Client: Which surface of the target, a stress-response A/B barrel domain-containing protein, does this antibody Fv cover?

Target: MIRHTVLFKFKPDFPAADRAAWIQGLNRMEGNIPGLLSLTHGPDVLRQDRSFDYAIVADFNAVEDIDVYNFHPLHEPLKKYSFPNSEQIVAVDFTL

Starting design: VH: QVQLVQSGAEVKKPGSSVKVSCKASGGDLKNSFYHWVRQAPGQGLEWMGEIFLQLRYTDYNQRFKGRVTITADESTSTAYMELSSLRSEDTAVYYCARDDIASPTVIFDIWGQGTLVTVSS VL: DIVMTQTPLSLSVTPGQPASISCRSSQSVTLYNGLTFLHWYLQKPGQSPQLLIYEATNRASGVPDRFSGSGSGTDFTLKISRVEAEDVGVYYCMQGLYMQPTFGQGTKLEIK

A model of the two together, with the target as the first chain:
């Protein structure tokens, strides 16, 4: 079982409507992608100098299922919301 | 208005490498998706890969994985595609294209003029 | 990979006559919210491709109204109501929904 953890640092001018659409797209993926066991996401609550703004934590059966997720039609459009509106995106994929 | 100007035609021997450049003007190379697409003589279009420089993101067509490398130099607003271990089947026109970030889909709204790469002994 | 299949692969048309090109995808390219990630490009002789129709039905800037697109899901059509000499070239459909976009084989349009 693999845990996929992604942290986002947003640009200050990320439009609120686009961010809401991005979040709705994240919710749409849970339960609808083969091999995706769980998907949890949310904003940072401590807001410290070292904090990023938002996290996605997703669990998969196997590492091969991450490719299915990344190439999935529910995932691809989300890149157009997050990539142009992020200063930084970082990820760790590790075995449970 | 973004314009994409590519490097000139090249003739290469099998087993060598080629590096094609694509200079973007009037746009932000760092904060945009740029793609490479090729077209063999008399053939259709084949996607090779993409770059989003700001986030150090690249992705490649599985058919080319291991042979294609996409890079960029933000100081010159230039993207590069390098294809290694060239074969005669790699003879093609190579295009760079901008993916319109205002669209939720991959959509190529601006194309470079193309670079002919000929692989022959 | 999503396979995009165009028919016909070649057309020969008398000027002023209509033309129709079909594109079929191996999987739906219409998302749950109704957005259709199917685009048409025209490659005129000796030129790079240019965007013609986006999201199945919308004409790109500068494209004449004799061009129209339709369809959803897996079946799409490009129509030219009256073909003109400047319409000569190869027409490609492309899906942009999956990370690795794929093109149809192309349809060559010639003037008879």
């Amino acid at each position: 079982m693999i845990r996929h953890t992604v942290l986002f640092k947003f640009k200050p001018d990320f439009p609120a409507a686009d961010r809401a659409a991005w979040i709705q797209g994240l919710n749409r993926m849970e339960g609808n992608i083969p091999g995706l066991l769980s998907l949890t996401h949310g904003p940072d609550v401590l807001r410290q100098d070292r904090s990023f703004d938002y996290a996605i934590v997703a669990d998969f059966n196997a590492v091969e299922d991450i490719d299915v997720y990344n190439f999935h039609p529910l995932h691809e459009p989300l890149k157009k919301y997050s990539f142009p509106n992020s200063e930084q995106i970082v990820a760790v994929d590790f075995t449970l | 208005q973004v314009q994409l100007v590519q490097s000139g035609a090249e003739v290469k021997k099998p087993g060598s490498s080629v590096k094609v450049s694509c200079k973007a003007s009037g746009g932000d190379l760092k904060n945009s998706f740029y793609h490479w697409v090729r077209q063999a003589p008399g053939q259709g279009l084949e996607w090779m890969g993409e770059i989003f420089l700001q986030l150090r993101y690249t992705d490649y067509n599985q058919r080319f994985k291991g042979r294609v490398t996409i890079t960029a130099d933000e100081s010159t607003s230039t993207a590069y595609m390098e294809l290694s271990s060239l074969r005669s089947e790699d003879t093609a026109v190579y295009y760079c294209a901008r993916d319109d970030i205002a669209s939720p889909t991959v959509i190529f709204d601006i194309w470079g003029q193309g670079t002919l790469v000929t692989v022959s002994s | 990979d999503i396979v995009m299949t165009q028919t016909p692969l070649s057309l020969s048309v008398t000027p002023g006559q209509p033309a129709s090109i079909s594109c079929r995808s191996s999987q739906s390219v219409t998302l749950y919210n109704g957005l259709t990630f199917l685009h048409w490009y025209l490659q005129k002789p000796g030129q790079s491709p240019q965007l013609l129709i986006y999201e199945a039905t919308n004409r790109a800037s500068g494209v004449p109204d004799r061009f129209s697109g339709s369809g959803s899901g897996t079946d799409f059509t490009l129509k030219i109501s009256r073909v003109e000499a400047e319409d000569v070239g190869v027409y490609y459909c492309m899906q942009g929904l999956y990370m690795q976009p794929t093109f149809g084989q192309g349809t060559k349009l010639e003037i008879k």

Consultant: Mainly the largely helical stretch from target F71 to P84, plus an adjoining strand. Heavy-chain loops surround target K79, K80 and F83, while light-chain loops cover target P73, L74 and P77. Numbering is sequential along each chain. All structures and outcomes here come from computed predictions, not measurements.

Client: The first mutant changes heavy-chain Y to M at position 57 and light-chain M to R at position 99. The tyrosine hydrogen-bonds to target K79 and touches F83; the original methionine touches target F71. Is this a gain or a loss for binding?

Consultant: A predicted wash, so the starting design remains the baseline. Heavy-chain M57 gives up target K79 but touches F83 and I89, while light-chain R99 adds a backbone hydrogen bond to target F71. These changes may offset each other.

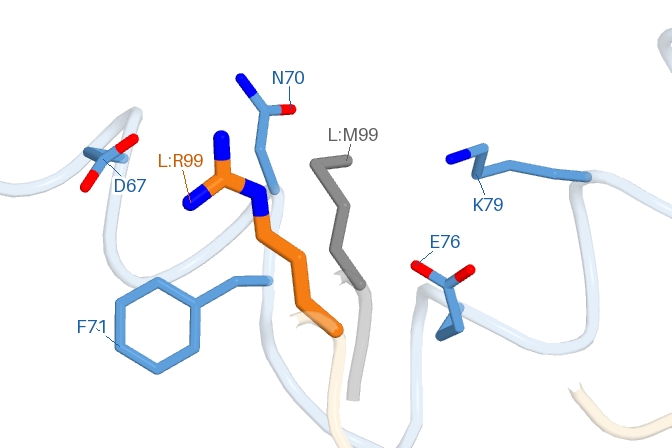
Light-chain M to R at position 99, with the old side chain gray, the new one orange, and target residues including F71, E76 and K79 blue. Throughout, dashed lines are the polar contacts of just the one model drawn; the text follows the consensus of the predictions, so the two can differ.

Client: Light-chain L97 and Y98 both rest against target P73. Does changing L to K at position 97 and Y to L at position 98 favour binding or disfavour it?

Consultant: It strongly disfavours predicted binding, and no reliable complex emerges. Disturbing the nonpolar cover over that proline may be responsible.

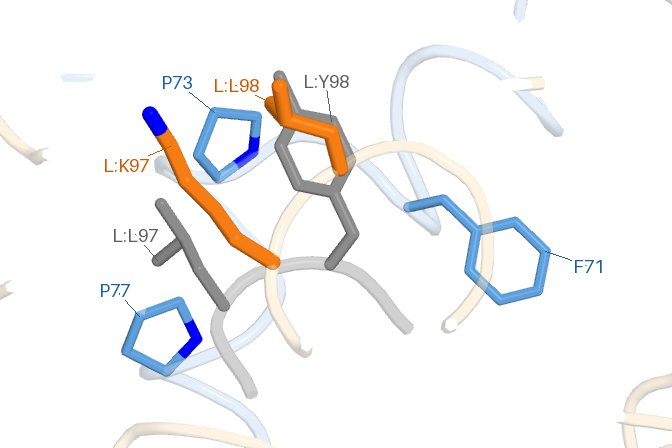
Light-chain L to K at position 97 and Y to L at position 98, with target F71, P73 and P77.

Client: Heavy-chain S103 hydrogen-bonds through its backbone to target K80. Is binding worse or better with S to T at position 103?

Consultant: About unchanged, as modelled. The bond persists, presumably because it does not depend on the side chain.

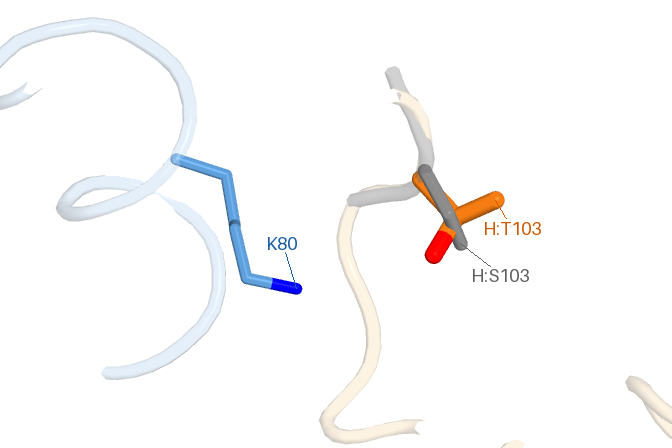
Heavy-chain S to T at position 103, with target K80.

Client: Take heavy-chain P to G at position 104 with light-chain L to T at position 97. The proline grazes target P77 and K80, and the leucine touches target P73. Gain or loss?

Consultant: A predicted loss. The threonine meets target E76 instead, and the glycine makes little contact. A floppier loop or poorer nonpolar packing could explain it.

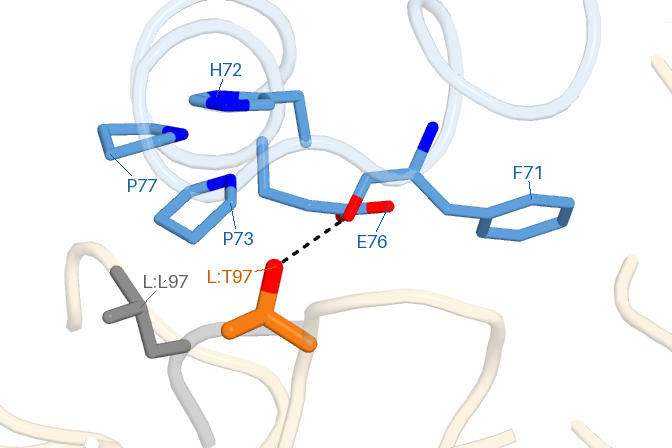
Light-chain L to T at position 97, with target P73, E76 and P77.

Client: Heavy-chain N31 hydrogen-bonds to target K11, and heavy-chain F52 lies against target F83. Do N to E at position 31 and F to I at position 52 favour binding?

Consultant: They heavily disfavour it in the prediction, leaving the antibody's placement uncertain. Losing ring-to-ring packing may contribute, but this mutant cannot separate the substitutions.

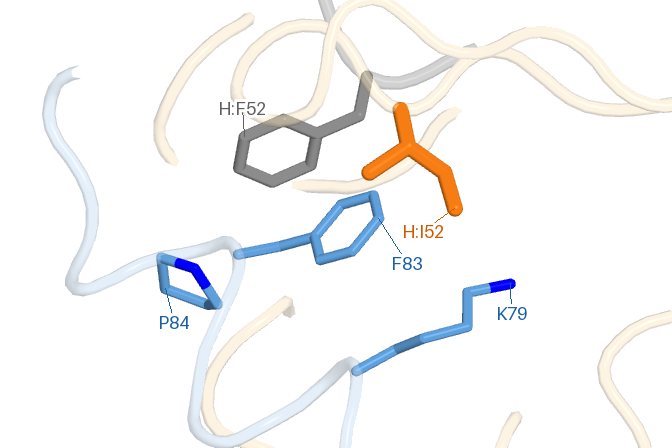
Heavy-chain F to I at position 52, overlaid on the baseline's pose beside target K79, F83 and P84.

Client: Is binding worse or better with heavy-chain V to Q at position 106 and light-chain Y to P at position 32? The valine only brushes target K80; the tyrosine lies against target R28 and L74.

Consultant: Far worse, by prediction, with no dependable binding arrangement. Proline removes the aromatic ring and could distort the loop, though the glutamine may also hurt.

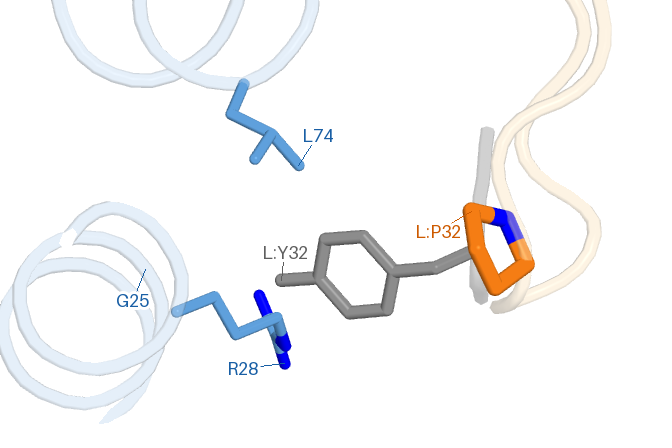
Light-chain Y to P at position 32, with target G25, R28 and L74.

Client: What about light-chain Y to L at position 98 alone, where the tyrosine touches target P73: gain or loss?

Consultant: Seemingly neither, as computed. Leucine keeps that contact, so the ring looks dispensable. The earlier paired loss therefore probably comes from light-chain K97, or from the combination.

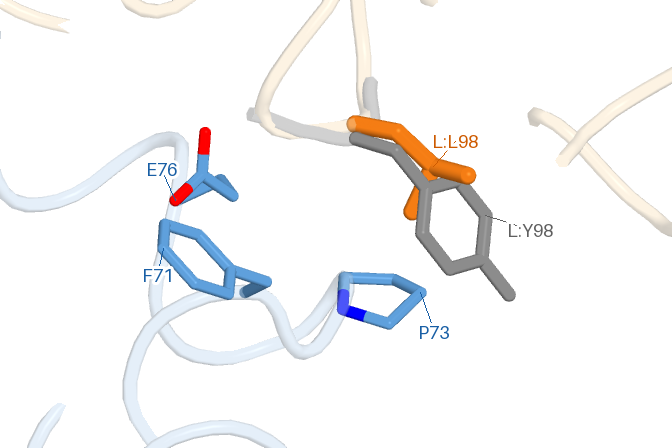
Light-chain Y to L at position 98, with target F71, P73 and E76.

Client: Heavy-chain T105 makes a backbone hydrogen bond to target K80. Does T to S at position 105 favour binding or disfavour it?

Consultant: It favours predicted binding, and this mutant becomes the baseline. The bond stays, and neighbouring heavy-chain P104 now settles against target P77. Removing a methyl group may let the loop sit closer.

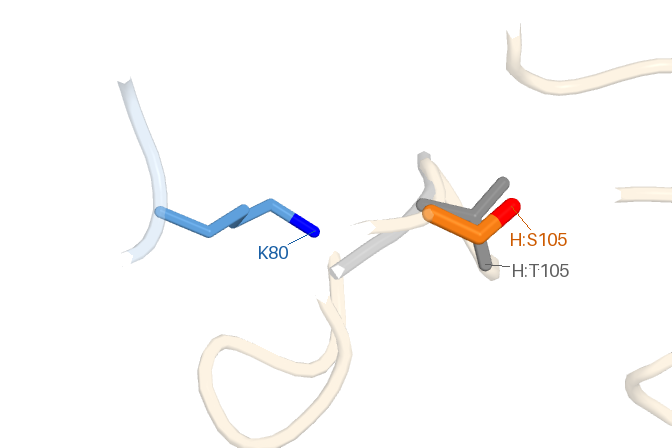
Heavy-chain T to S at position 105, with target K80.

Client: Next come heavy-chain N to R at position 31 and light-chain Q to P at position 100. The asparagine hydrogen-bonds to target K11; the glutamine has no lasting target contact. Worse or better?

Consultant: Better in the prediction, so both join the baseline. The contacts do not clearly explain why: the arginine sits near like-charged target K11, and the proline does not engage the target. Heavy-chain Q54 now bonds to target K11, and a backbone bond to target K80 passes from heavy-chain D100 to I101. Neither substitution can take sole credit.

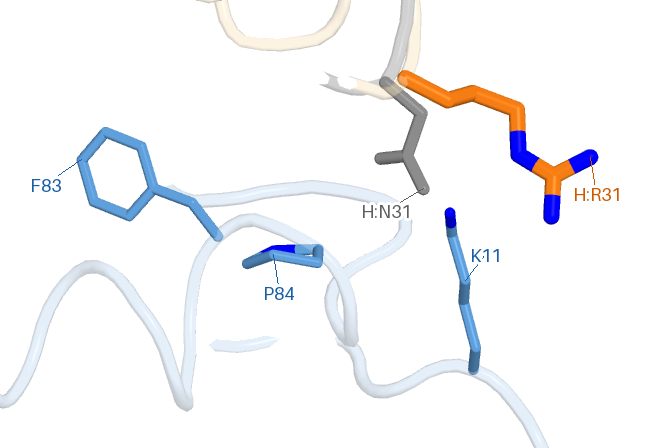
Heavy-chain N to R at position 31, with target K11, F83 and P84.

Client: Is heavy-chain R to G at position 56 with light-chain M to R at position 99 a gain or a loss? The old arginine has no stable target contact, and the methionine now touches target E76.

Consultant: A computed wash, so neither is kept. Light-chain R99 forms a salt bridge with target E76 but also approaches target K79, so attraction and repulsion may cancel.

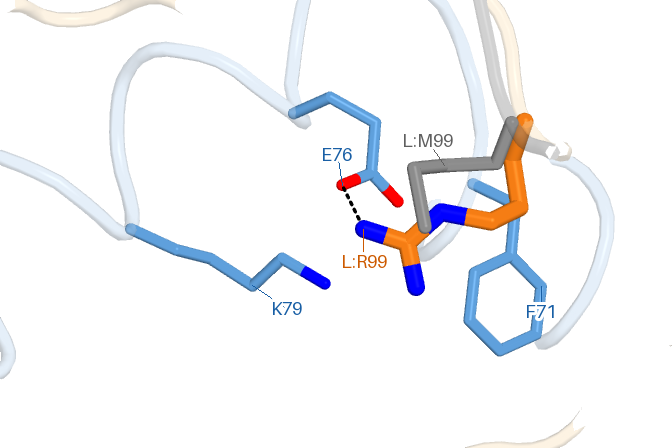
Light-chain M to R at position 99, with target F71, E76 and K79.

Client: Do heavy-chain I to M at position 101 and light-chain L to F at position 31 favour binding? The isoleucine's backbone bonds to target K80, while the leucine skims target P73, L74 and P77.

Consultant: They leave predicted binding about level. The methionine touches target K80 and P84, and the phenylalanine meets target P77. However, heavy-chain E50 loses its salt bridge to target K79, perhaps offsetting the added packing.

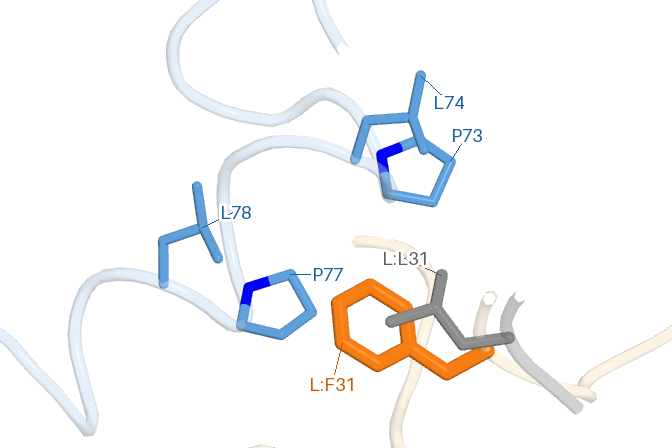
Light-chain L to F at position 31, with target P73, L74 and P77.

Client: Is binding worse or better with heavy-chain L to Y at position 55 and light-chain Y to N at position 32? The leucine nestles among target F83, Q88 and I89; the original tyrosine covers target R28 and L74.

Consultant: Much worse, as modelled, and no trustworthy pose results. The new tyrosine may crowd its site, the asparagine may be too short for its own, or both.

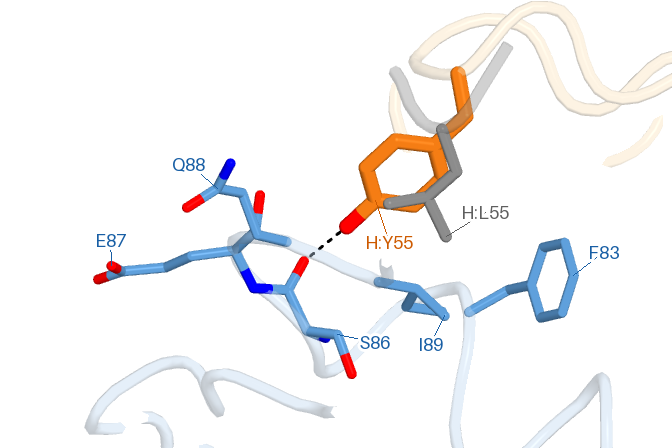
Heavy-chain L to Y at position 55, with target F83, Q88 and I89.

Client: Heavy-chain Y57 still bonds to target K79 and leans on both it and F83. Is Y to R at position 57 a gain or a loss?

Consultant: A predicted loss. Arginine keeps only the contact with target F83. Methionine also gives up target K79, with no net cost in its paired mutant, so positive charge near that lysine may be the extra problem.

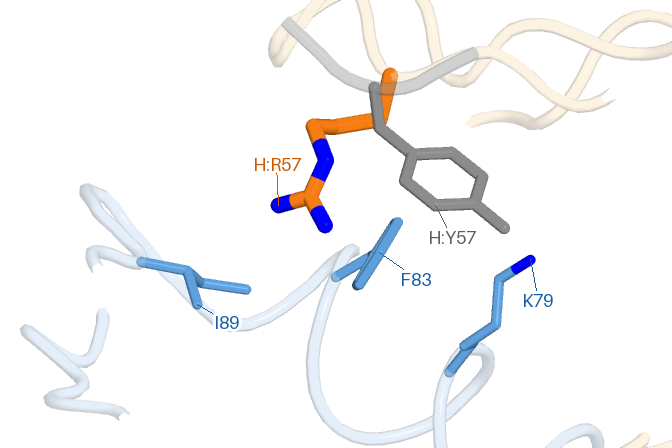
Heavy-chain Y to R at position 57, with target K79, F83 and I89.

Client: Does heavy-chain I to M at position 101 favour binding on its own, given the isoleucine's backbone bond to target K80?

Consultant: The prediction barely moves, so isoleucine stays. Methionine again touches target K80 and P84, while the backbone bond returns to heavy-chain D100. The loop seems to trade comparable contacts.

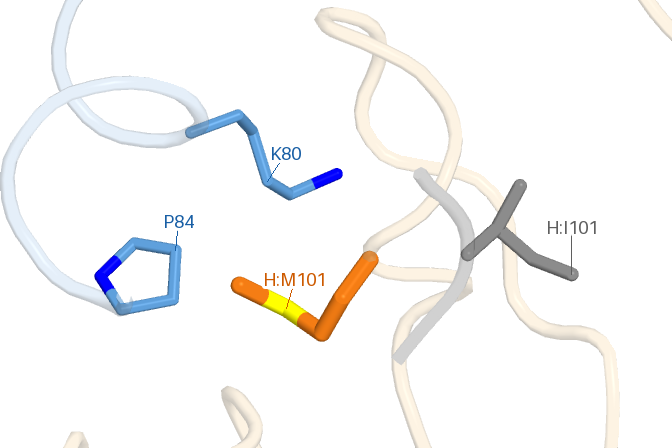
Heavy-chain I to M at position 101, with target K80 and P84.

Client: Consider heavy-chain F to T at position 33 with light-chain Y to M at position 32. The phenylalanine presses against target K80 and F83, the tyrosine against target R28 and L74. Worse or better?

Consultant: Predicted binding is far worse, with no convincing placement on the target. Both substitutions remove an aromatic ring from the interface, and either could account for the drop.

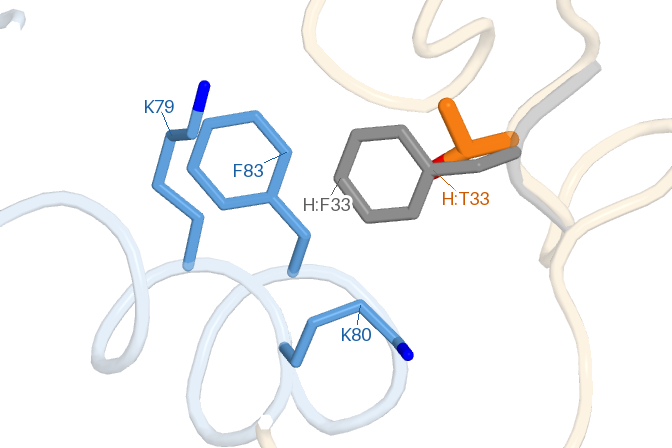
Heavy-chain F to T at position 33, overlaid on the baseline's pose beside target K79, K80 and F83.

Client: Heavy-chain F52 now touches target F83 and P84. Is F to I at position 52, by itself, a gain or a loss?

Consultant: A loss, as computed. Isoleucine reaches both residues, and heavy-chain R31 even gains a salt bridge to target D13. Presumably a flat ring fits this patch better than a branched side chain.

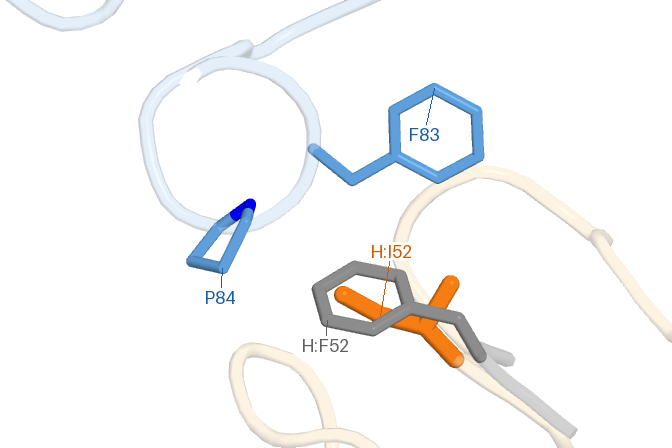
Heavy-chain F to I at position 52, with target F83 and P84.

Client: Do heavy-chain I to Y at position 101 and light-chain F to L at position 37 favour or disfavour binding? The isoleucine bonds to target K80 through its backbone, and the phenylalanine rests on target P77.

Consultant: They disfavour it in the prediction. The tyrosine hardly reaches target K80, and the leucine loses its hold on the target. Light-chain contacts with target P73 and L74 also disappear, suggesting a looser fit there.

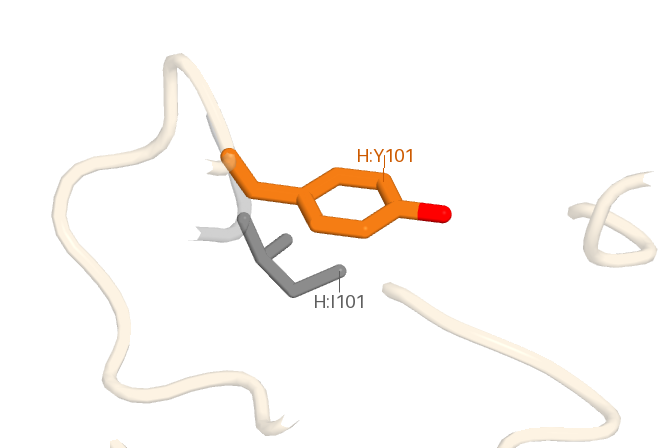
Heavy-chain I to Y at position 101, with no target residue near enough to draw.

Client: Is binding worse or better with heavy-chain Y to Q at position 57 and light-chain Y to N at position 32? The former tyrosine engages target K79 and F83, the latter target R28 and L74.

Consultant: Far worse, as modelled. The glutamine keeps target F83 and bonds to the backbone of I89 but lets go of K79, while the asparagine makes no lasting contact. Every mutant replacing light-chain Y32 falls sharply, which suggests it matters, although none changes it alone.

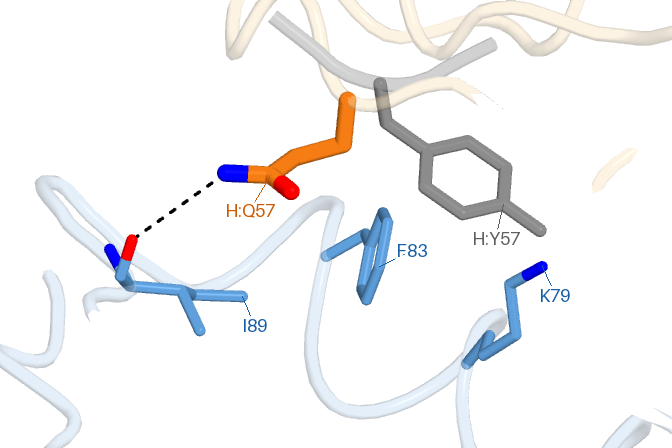
Heavy-chain Y to Q at position 57, with target K79, F83 and I89.

Client: Which design comes out best overall?

Consultant: The one carrying heavy-chain T to S at position 105, heavy-chain N to R at position 31 and light-chain Q to P at position 100. Its predicted binding is far better than the starting design's, and its interface is confidently modelled.

Final design: VH: QVQLVQSGAEVKKPGSSVKVSCKASGGDLKRSFYHWVRQAPGQGLEWMGEIFLQLRYTDYNQRFKGRVTITADESTSTAYMELSSLRSEDTAVYYCARDDIASPSVIFDIWGQGTLVTVSS VL: DIVMTQTPLSLSVTPGQPASISCRSSQSVTLYNGLTFLHWYLQKPGQSPQLLIYEATNRASGVPDRFSGSGSGTDFTLKISRVEAEDVGVYYCMQGLYMPPTFGQGTKLEIK

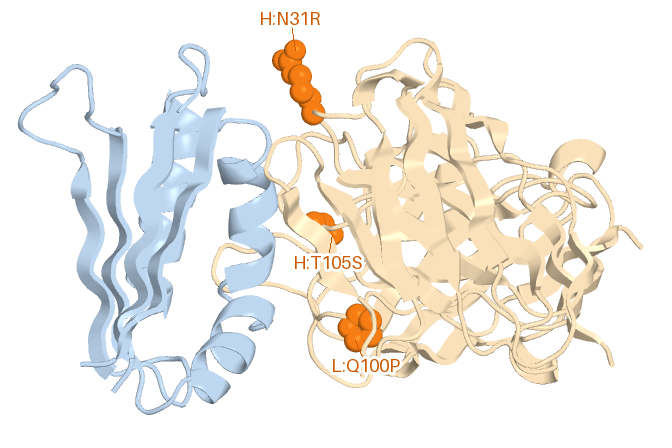
The whole final complex, with the target pale blue, the binder pale orange, and side chains that differ from the start as orange spheres.

Client: So what does this target want from a binder?

Consultant: The predictions favour acidic and hydrogen-bonding partners for its lysines. Target K79 pairs with heavy-chain E50 and Y57. Target K80 takes a salt bridge from heavy-chain D99 and backbone bonds from heavy-chain I101, S103 and S105, with the smaller serine preferred over threonine at 105.

They also favour aromatic and nonpolar cover: heavy-chain F33, F52, L55 and Y57 around target F83, light-chain Y32 over target R28 and L74, and light-chain F37 and L97 across the patch formed by target P73 and P77. Of these, only heavy-chain F52 and Y57 are supported by single substitutions.

There is room for leucine at light-chain 98, threonine at heavy-chain 103 and methionine at heavy-chain 101. The predictions argue against isoleucine at heavy-chain 52 and arginine at heavy-chain 57, and, less directly, against polar residues at light-chain 97 or losing the ring at light-chain 32.